Side-chain changes in a minibinder against UPF0235 protein HRJ53_23545

The target is the bacterial UPF0235 protein HRJ53_23545: MLEIQERNGAVLFPVRVQPRASKDEVAGEMGGALKVRLQAPALEGRANEALIEFLAQLLKTPKSAVRILSGDRSRTKRIEIRGVTGQQIRALLAVEA

The starting design is a 63-residue minibinder: PSLAALDRAIIRYDYLYKRLKNGGFAPSSPEAKELVRQLRAIAADFPEEYEADRPYLLYFENN

Here is the predicted structure of the unmutated complex.
Amino acid sequence: MLEIQERNGAVLFPVRVQPRASKDEVAGEMGGALKVRLQAPALEGRANEALIEFLAQLLKTPKSAVRILSGDRSRTKRIEIRGVTGQQIRALLAVEA
Amino acid sequence: PSLAALDRAIIRYDYLYKRLKNGGFAPSSPEAKELVRQLRAIAADFPEEYEADRPYLLYFENN
Repeated sequence: MLEIQERNGAVLFPVRVQPRASKDEVAGEMGGALKVRLQAPALEGRANEALIEFLAQLLKTPKSAVRILSGDRSRTKRIEIRGVTGQQIRALLAVEA
Repeated sequence: PSLAALDRAIIRYDYLYKRLKNGGFAPSSPEAKELVRQLRAIAADFPEEYEADRPYLLYFENN
């Protein structure tokens, strides 16, 4: 079950990143985290910027509303997004695999 | 490892990495070498999480 916390007009949830993928996509849930495949390489924080852009575009939020709270160097990151609901995040899993 | 152990390791890695990056230490200093040692230890405990960082830590250590 995807772990989502809502507080202060934001949602917080873990993301597990798979870099060097063939396309950017949500790829289901893994161990309570939203699994996200990204084309970007894992090096030099480039996956972090790609993740922020992907989520912002997918949820139609400004990039400044998306923050990485922890895991700058890890495949598993904790993400905060202002201005969206937990149901909007869960709806990303309803998009077919 | 438990999810709680992973979360603590990630927070510690983030902290140590930021200290290394922003601390103004000379690359050969004892402080920089100790930070790299601790970062490498965490990466070794969670190899899948930090697989991409391992070559960078080795390169940084040699500078």

All structures and binding changes described here are computed predictions, not laboratory observations.

The binder meets the target with its first helix and a later loop. On the helix, D7 forms a salt bridge with target R78, I10 rests on target S70, S74 and T76, and D14 hydrogen-bonds to the backbone of target G71 and D72. On the loop, E48 and E49 pair with target R16, and E49 also bonds to the target stretch from S74 to T76. Binder Y13, Y17, Y50 and D53 gather around target R73.

Design 1. The Y56L variant is predicted to bind less tightly than the starting design. Y56, in the binder's third helix, only grazes target R73, yet with leucine the binder cannot be placed reliably. So faint a contact does not readily explain the loss.

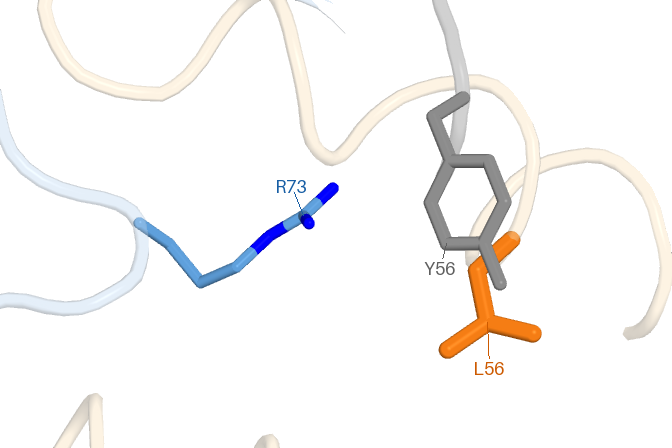
Y56L beside target R73, overlaid on the earlier pose, with the old side chain gray, the new one orange and target residues blue. Only one of the repeated predictions is pictured each time, with dashes for its possible hydrogen bonds; the text follows the consensus of the predictions, so the two can differ.

Design 2. Carrying Y17E, the binder is expected to engage the target less readily. Y17, on the first helix, lies against target R73, and the variant has no dependable pose. Glutamate could in principle pair with arginine, but the broad aromatic ring seems to serve better here.

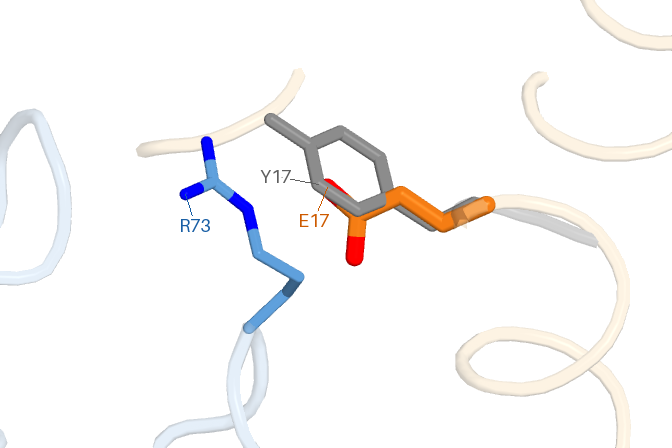
Y17E and target R73, overlaid on the earlier pose.

Design 3. Think of A52S as neutral for predicted binding. Alanine and serine both just brush target A42 from the binder's loop, so the hydroxyl appears to add little. Binder L3 gains contact with target G32 and binder E49 rearranges its hydrogen bonds, with no net benefit. The mutation is not kept.

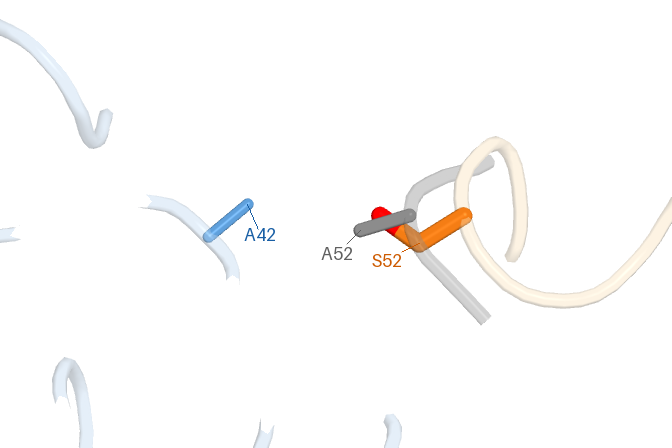
A52S beside target A42.

Design 4. With D14S, predicted binding weakens. The aspartate reaches from the first helix to the backbone of target G71 and D72, whereas serine leaves the binder's placement uncertain. A carboxylate accepts backbone hydrogen bonds well, and a shorter, uncharged side chain probably cannot stand in for it.

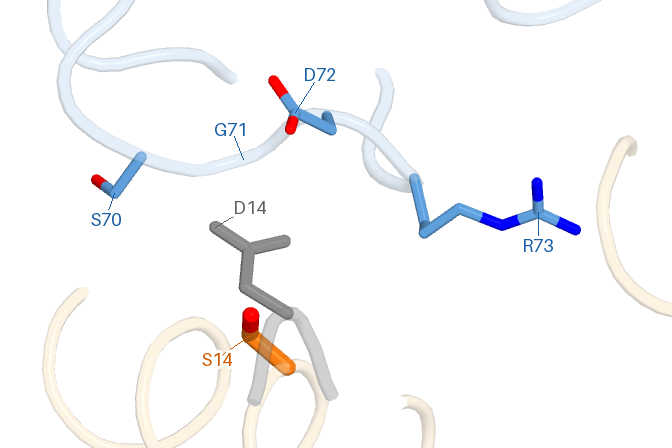
D14S with target S70 through R73.

Design 5. Modelled with the target, the I10N/K18A variant appears to be a weaker binder. On the first helix, I10 covers target S70, S74 and T76, while K18 skims target D72. The double mutant yields no trustworthy complex, and this result alone cannot divide the blame. The starting design stays in place.

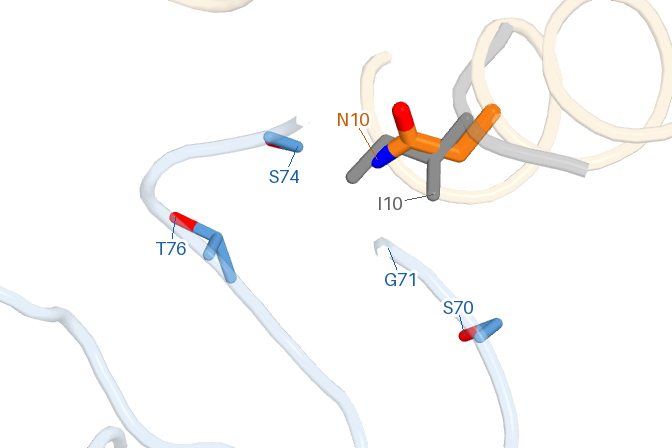
I10N from the double mutant, overlaid on the earlier pose with target S70, G71, S74 and T76.

Design 6. The A52F variant is computed to bind about as tightly as the best design so far. Phenylalanine extends from the binder's loop onto target P19 and A42, where alanine hardly made contact. Since neither this ring nor serine changes the outcome, the position looks tolerant, and alanine stays.

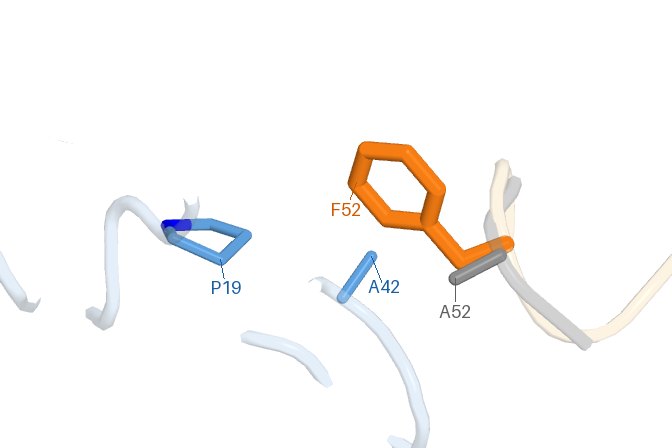
A52F with target P19 and A42.

Design 7. Given I10N alone, the binder is predicted to engage the target far more readily. Isoleucine only packed against target S70, S74 and T76; asparagine sits on target S70 and G71 and hydrogen-bonds to the backbone of T76. An amide likely suits this polar patch better than a hydrocarbon does. Binder D7 also gains a hydrogen bond to target S70, and binder L3 settles on target G32. I10N is carried forward, and its result points to K18A as the liability in design 5, at least in that pairing.

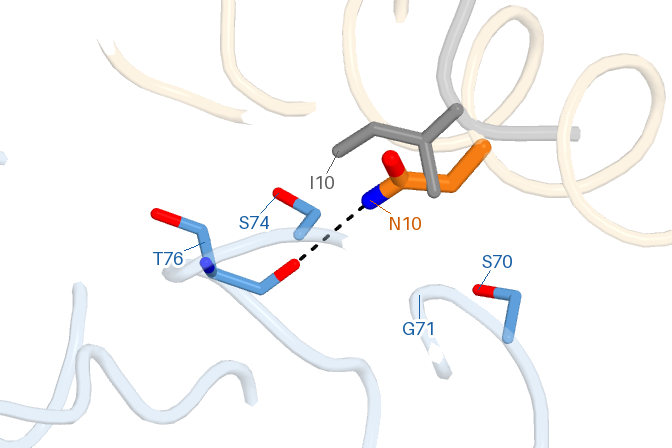
I10N with target S70, G71, S74 and T76.

Design 8. Think of D7G/N10H as a large downgrade to predicted binding. These first-helix residues hydrogen-bonded to target S70 and the backbone of target T76, respectively, and no convincing pose remains. Glycine removes a side chain and can loosen a helix, while histidine may fit poorly where asparagine sat. Either or both could be responsible.

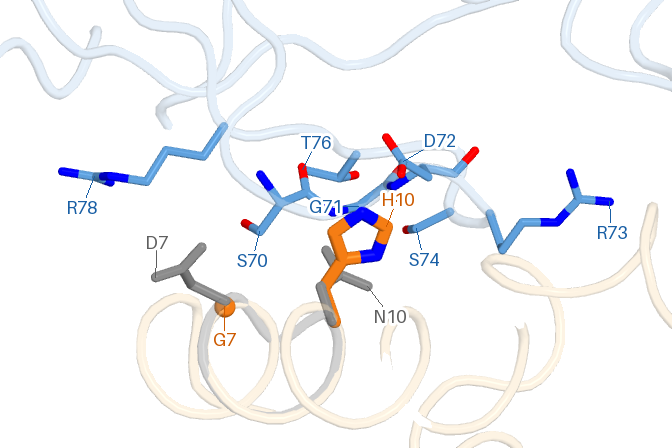
D7G/N10H overlaid on the earlier pose, with target residues including S70, T76 and R78.

Design 9. With D14R, modelled binding weakens sharply. Binder D14 lies near the like charge of target D72, so a positive residue might look attractive, but the arginine variant cannot be positioned with confidence. Together with D14S, this suggests that aspartate's bonds to the backbone of target G71 and D72 outweigh the repulsion.

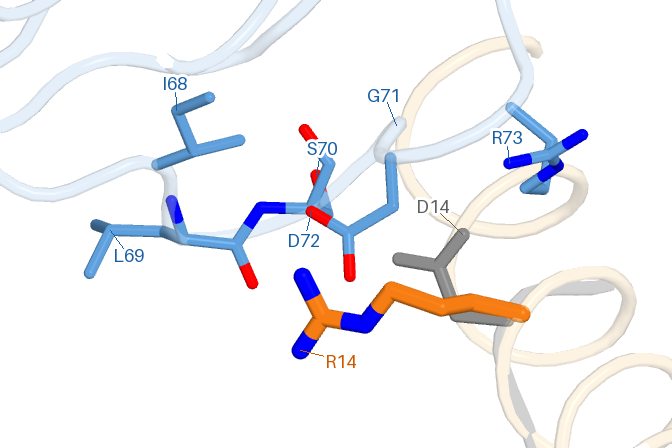
D14R overlaid on the earlier pose, with target I68 through R73.

Design 10. The L3A variant, modelled in the complex, looks like a much weaker binder. Near the start of the first helix, leucine nestles against target E3, P14 and G32. With alanine the binding arrangement is unresolved, plausibly because a methyl group cannot span that surface.

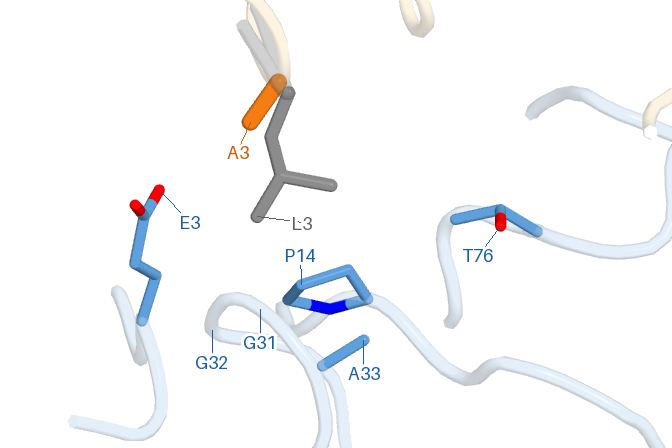
L3A overlaid on the earlier pose, with target residues including E3, P14 and G32.

Design 11. The E49Q variant is predicted to bind far less tightly than the best design so far. From the binder's loop, E49 forms a salt bridge with target R16, hydrogen bonds with target S74 and T76, and a backbone-to-backbone bond with target R75. Glutamine has nearly the same shape but gives no reliable pose, which suggests that the charge matters.

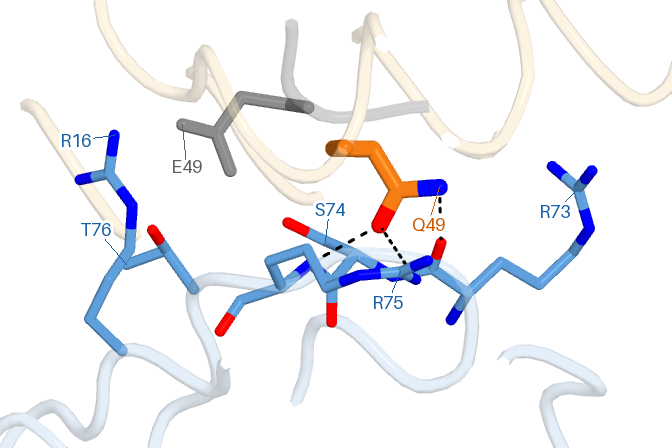
E49Q with target R16 and R73 through T76.

Design 12. Bearing E49N, the binder is expected to engage the target much less readily. Of glutamate's network, asparagine retains only a hydrogen bond to target S74. Shorter and neutral, it apparently cannot link target R16 with the stretch around T76.

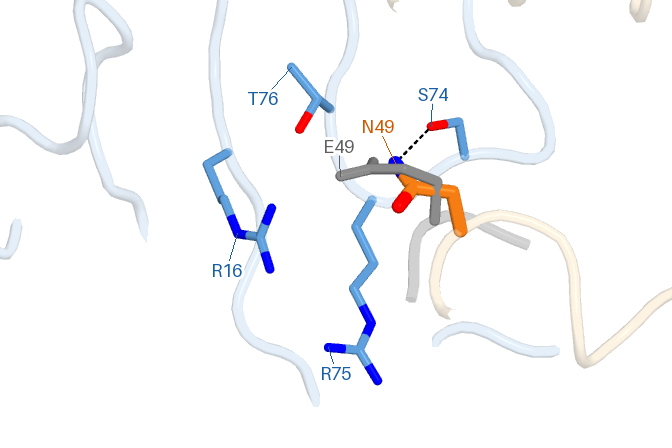
E49N with target R16, S74, R75 and T76.

Design 13. Think of I11L/E49Y as a major setback for computed binding. I11, on the first helix, scarcely meets target S70, whereas E49 holds target R16 and S74 through T76. The variant has no well-defined placement. Losing glutamate is the likelier cause given the two preceding designs, though neither mutation is tested alone.

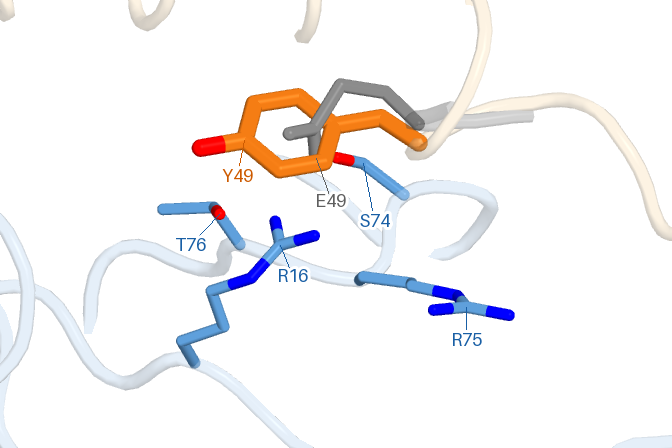
E49Y from the double mutant, overlaid on the earlier pose with target R16 and S74 through T76.

Design 14. With R54D/Y56L, predicted binding improves. In the binder's loop, R54 had no lasting contact with the target, while D54 lightly touches target E44 and R73. Position 56 makes no steady contact before or after. Binder E51 gains a salt bridge with target R75, as binder D53 loses its packing and salt bridge with target R73. A more negative loop may suit these arginines. Y56L alone hurt the starting design, which hints that R54D supplies the gain, but no variant isolates it. Both mutations are carried forward.

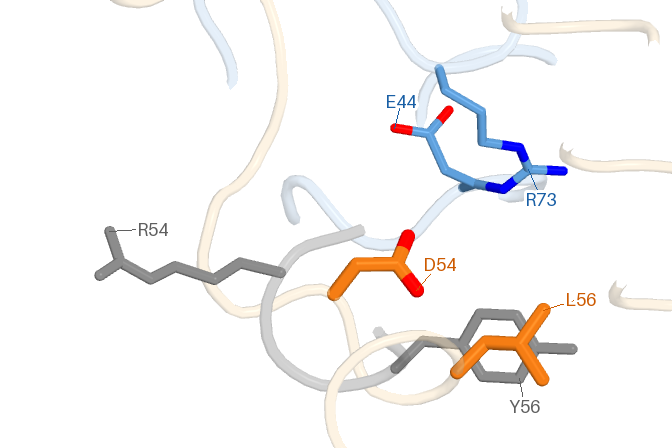
R54D/Y56L with target E44 and R73, the earlier binder overlaid on the new pose.

Design 15. Modelled with the target, the D7E variant seems about the same as a binder. Glutamate preserves the hydrogen bond to target S70 and the salt bridge with target R78, and adds packing against that arginine. Either acid appears to serve at this first-helix position, and aspartate is retained.

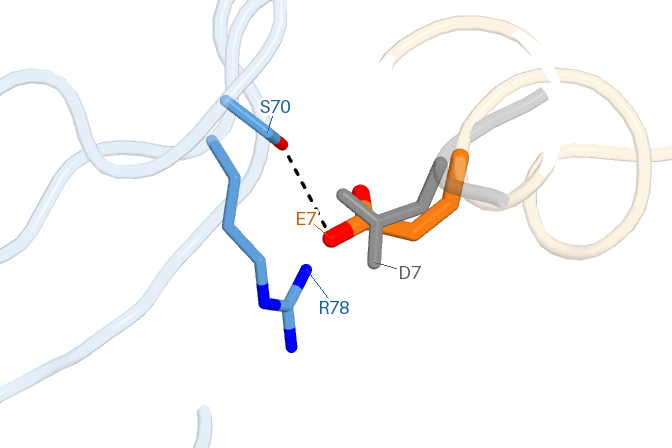
D7E with target S70 and R78.

Design 16. The L6I variant is predicted to bind more tightly than the best design so far. Both side chains press on target T76 from the first helix, so the contacts do not explain the gain. Isoleucine branches closer to the backbone and may fit more snugly. L6I is carried forward.

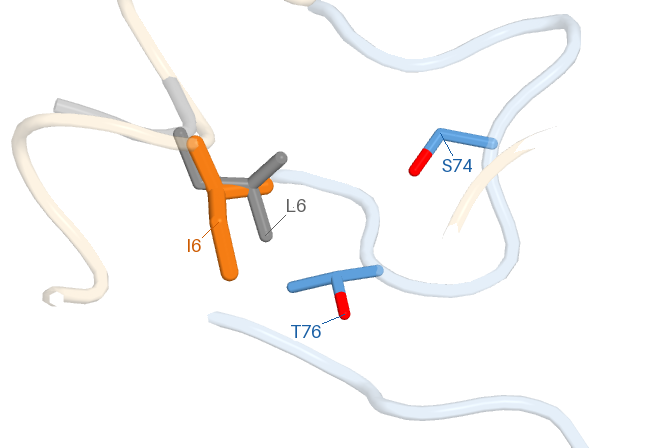
L6I with target S74 and T76.

Design 17. Carrying A44K, the binder is expected to engage the target much as before. This second-helix position has no persistent contact with the target as either alanine or lysine, which probably explains the indifference. The mutation is not kept.

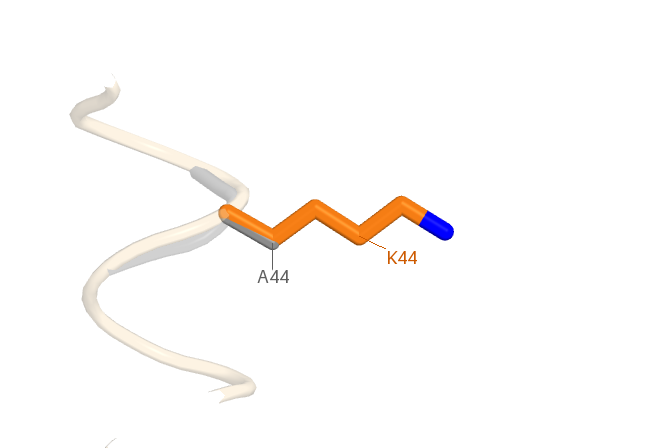
A44K, with no target residue near enough to draw.

The best design overall is design 16, which carries L6I/I10N/R54D/Y56L and is predicted to bind far better than the start, with a confidently modelled interface. Its sequence is: PSLAAIDRANIRYDYLYKRLKNGGFAPSSPEAKELVRQLRAIAADFPEEYEADDPLLLYFENN

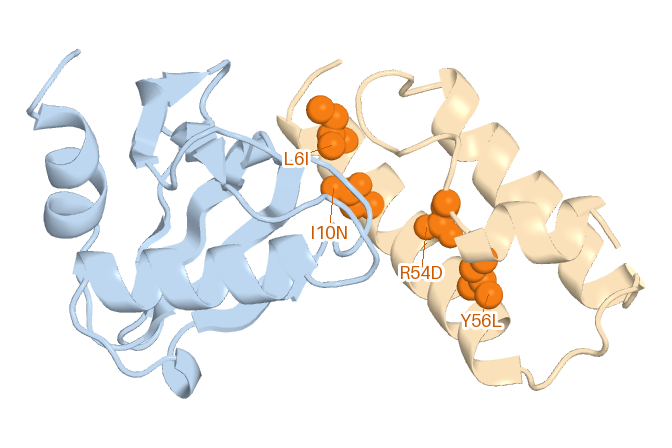
The final complex, with the target pale blue, the binder pale orange and side chains that differ from the start as orange spheres.

The predictions favor a binder that offers hydrogen bonds to the target segment from S70 to T76 and acids to the target's arginines. Binder position 49 calls for glutamate, which ties target R16 to that segment. Position 14 prefers aspartate against the backbone of target G71 and D72. Position 10 does best with asparagine, which in the final model bonds to target S74 as well as the backbone of T76. Either acid at position 7 can pair with target R78. In the final model, binder E51 and D54 also form salt bridges with target R75 and R73, respectively.

Around these polar contacts, the predictions favor leucine at binder position 3 against target E3, P14 and G32, isoleucine at 6 against target T76, and tyrosine at 17, which joins binder Y13 and Y50 around target R73. Positions 44 and 52 tolerate the replacements tried but gain nothing. The changes to avoid are neutralizing binder E49, replacing D14 with serine or arginine, trimming L3 to alanine and trading the ring of Y17 for an acid. On less direct evidence, binder K18 is also worth keeping.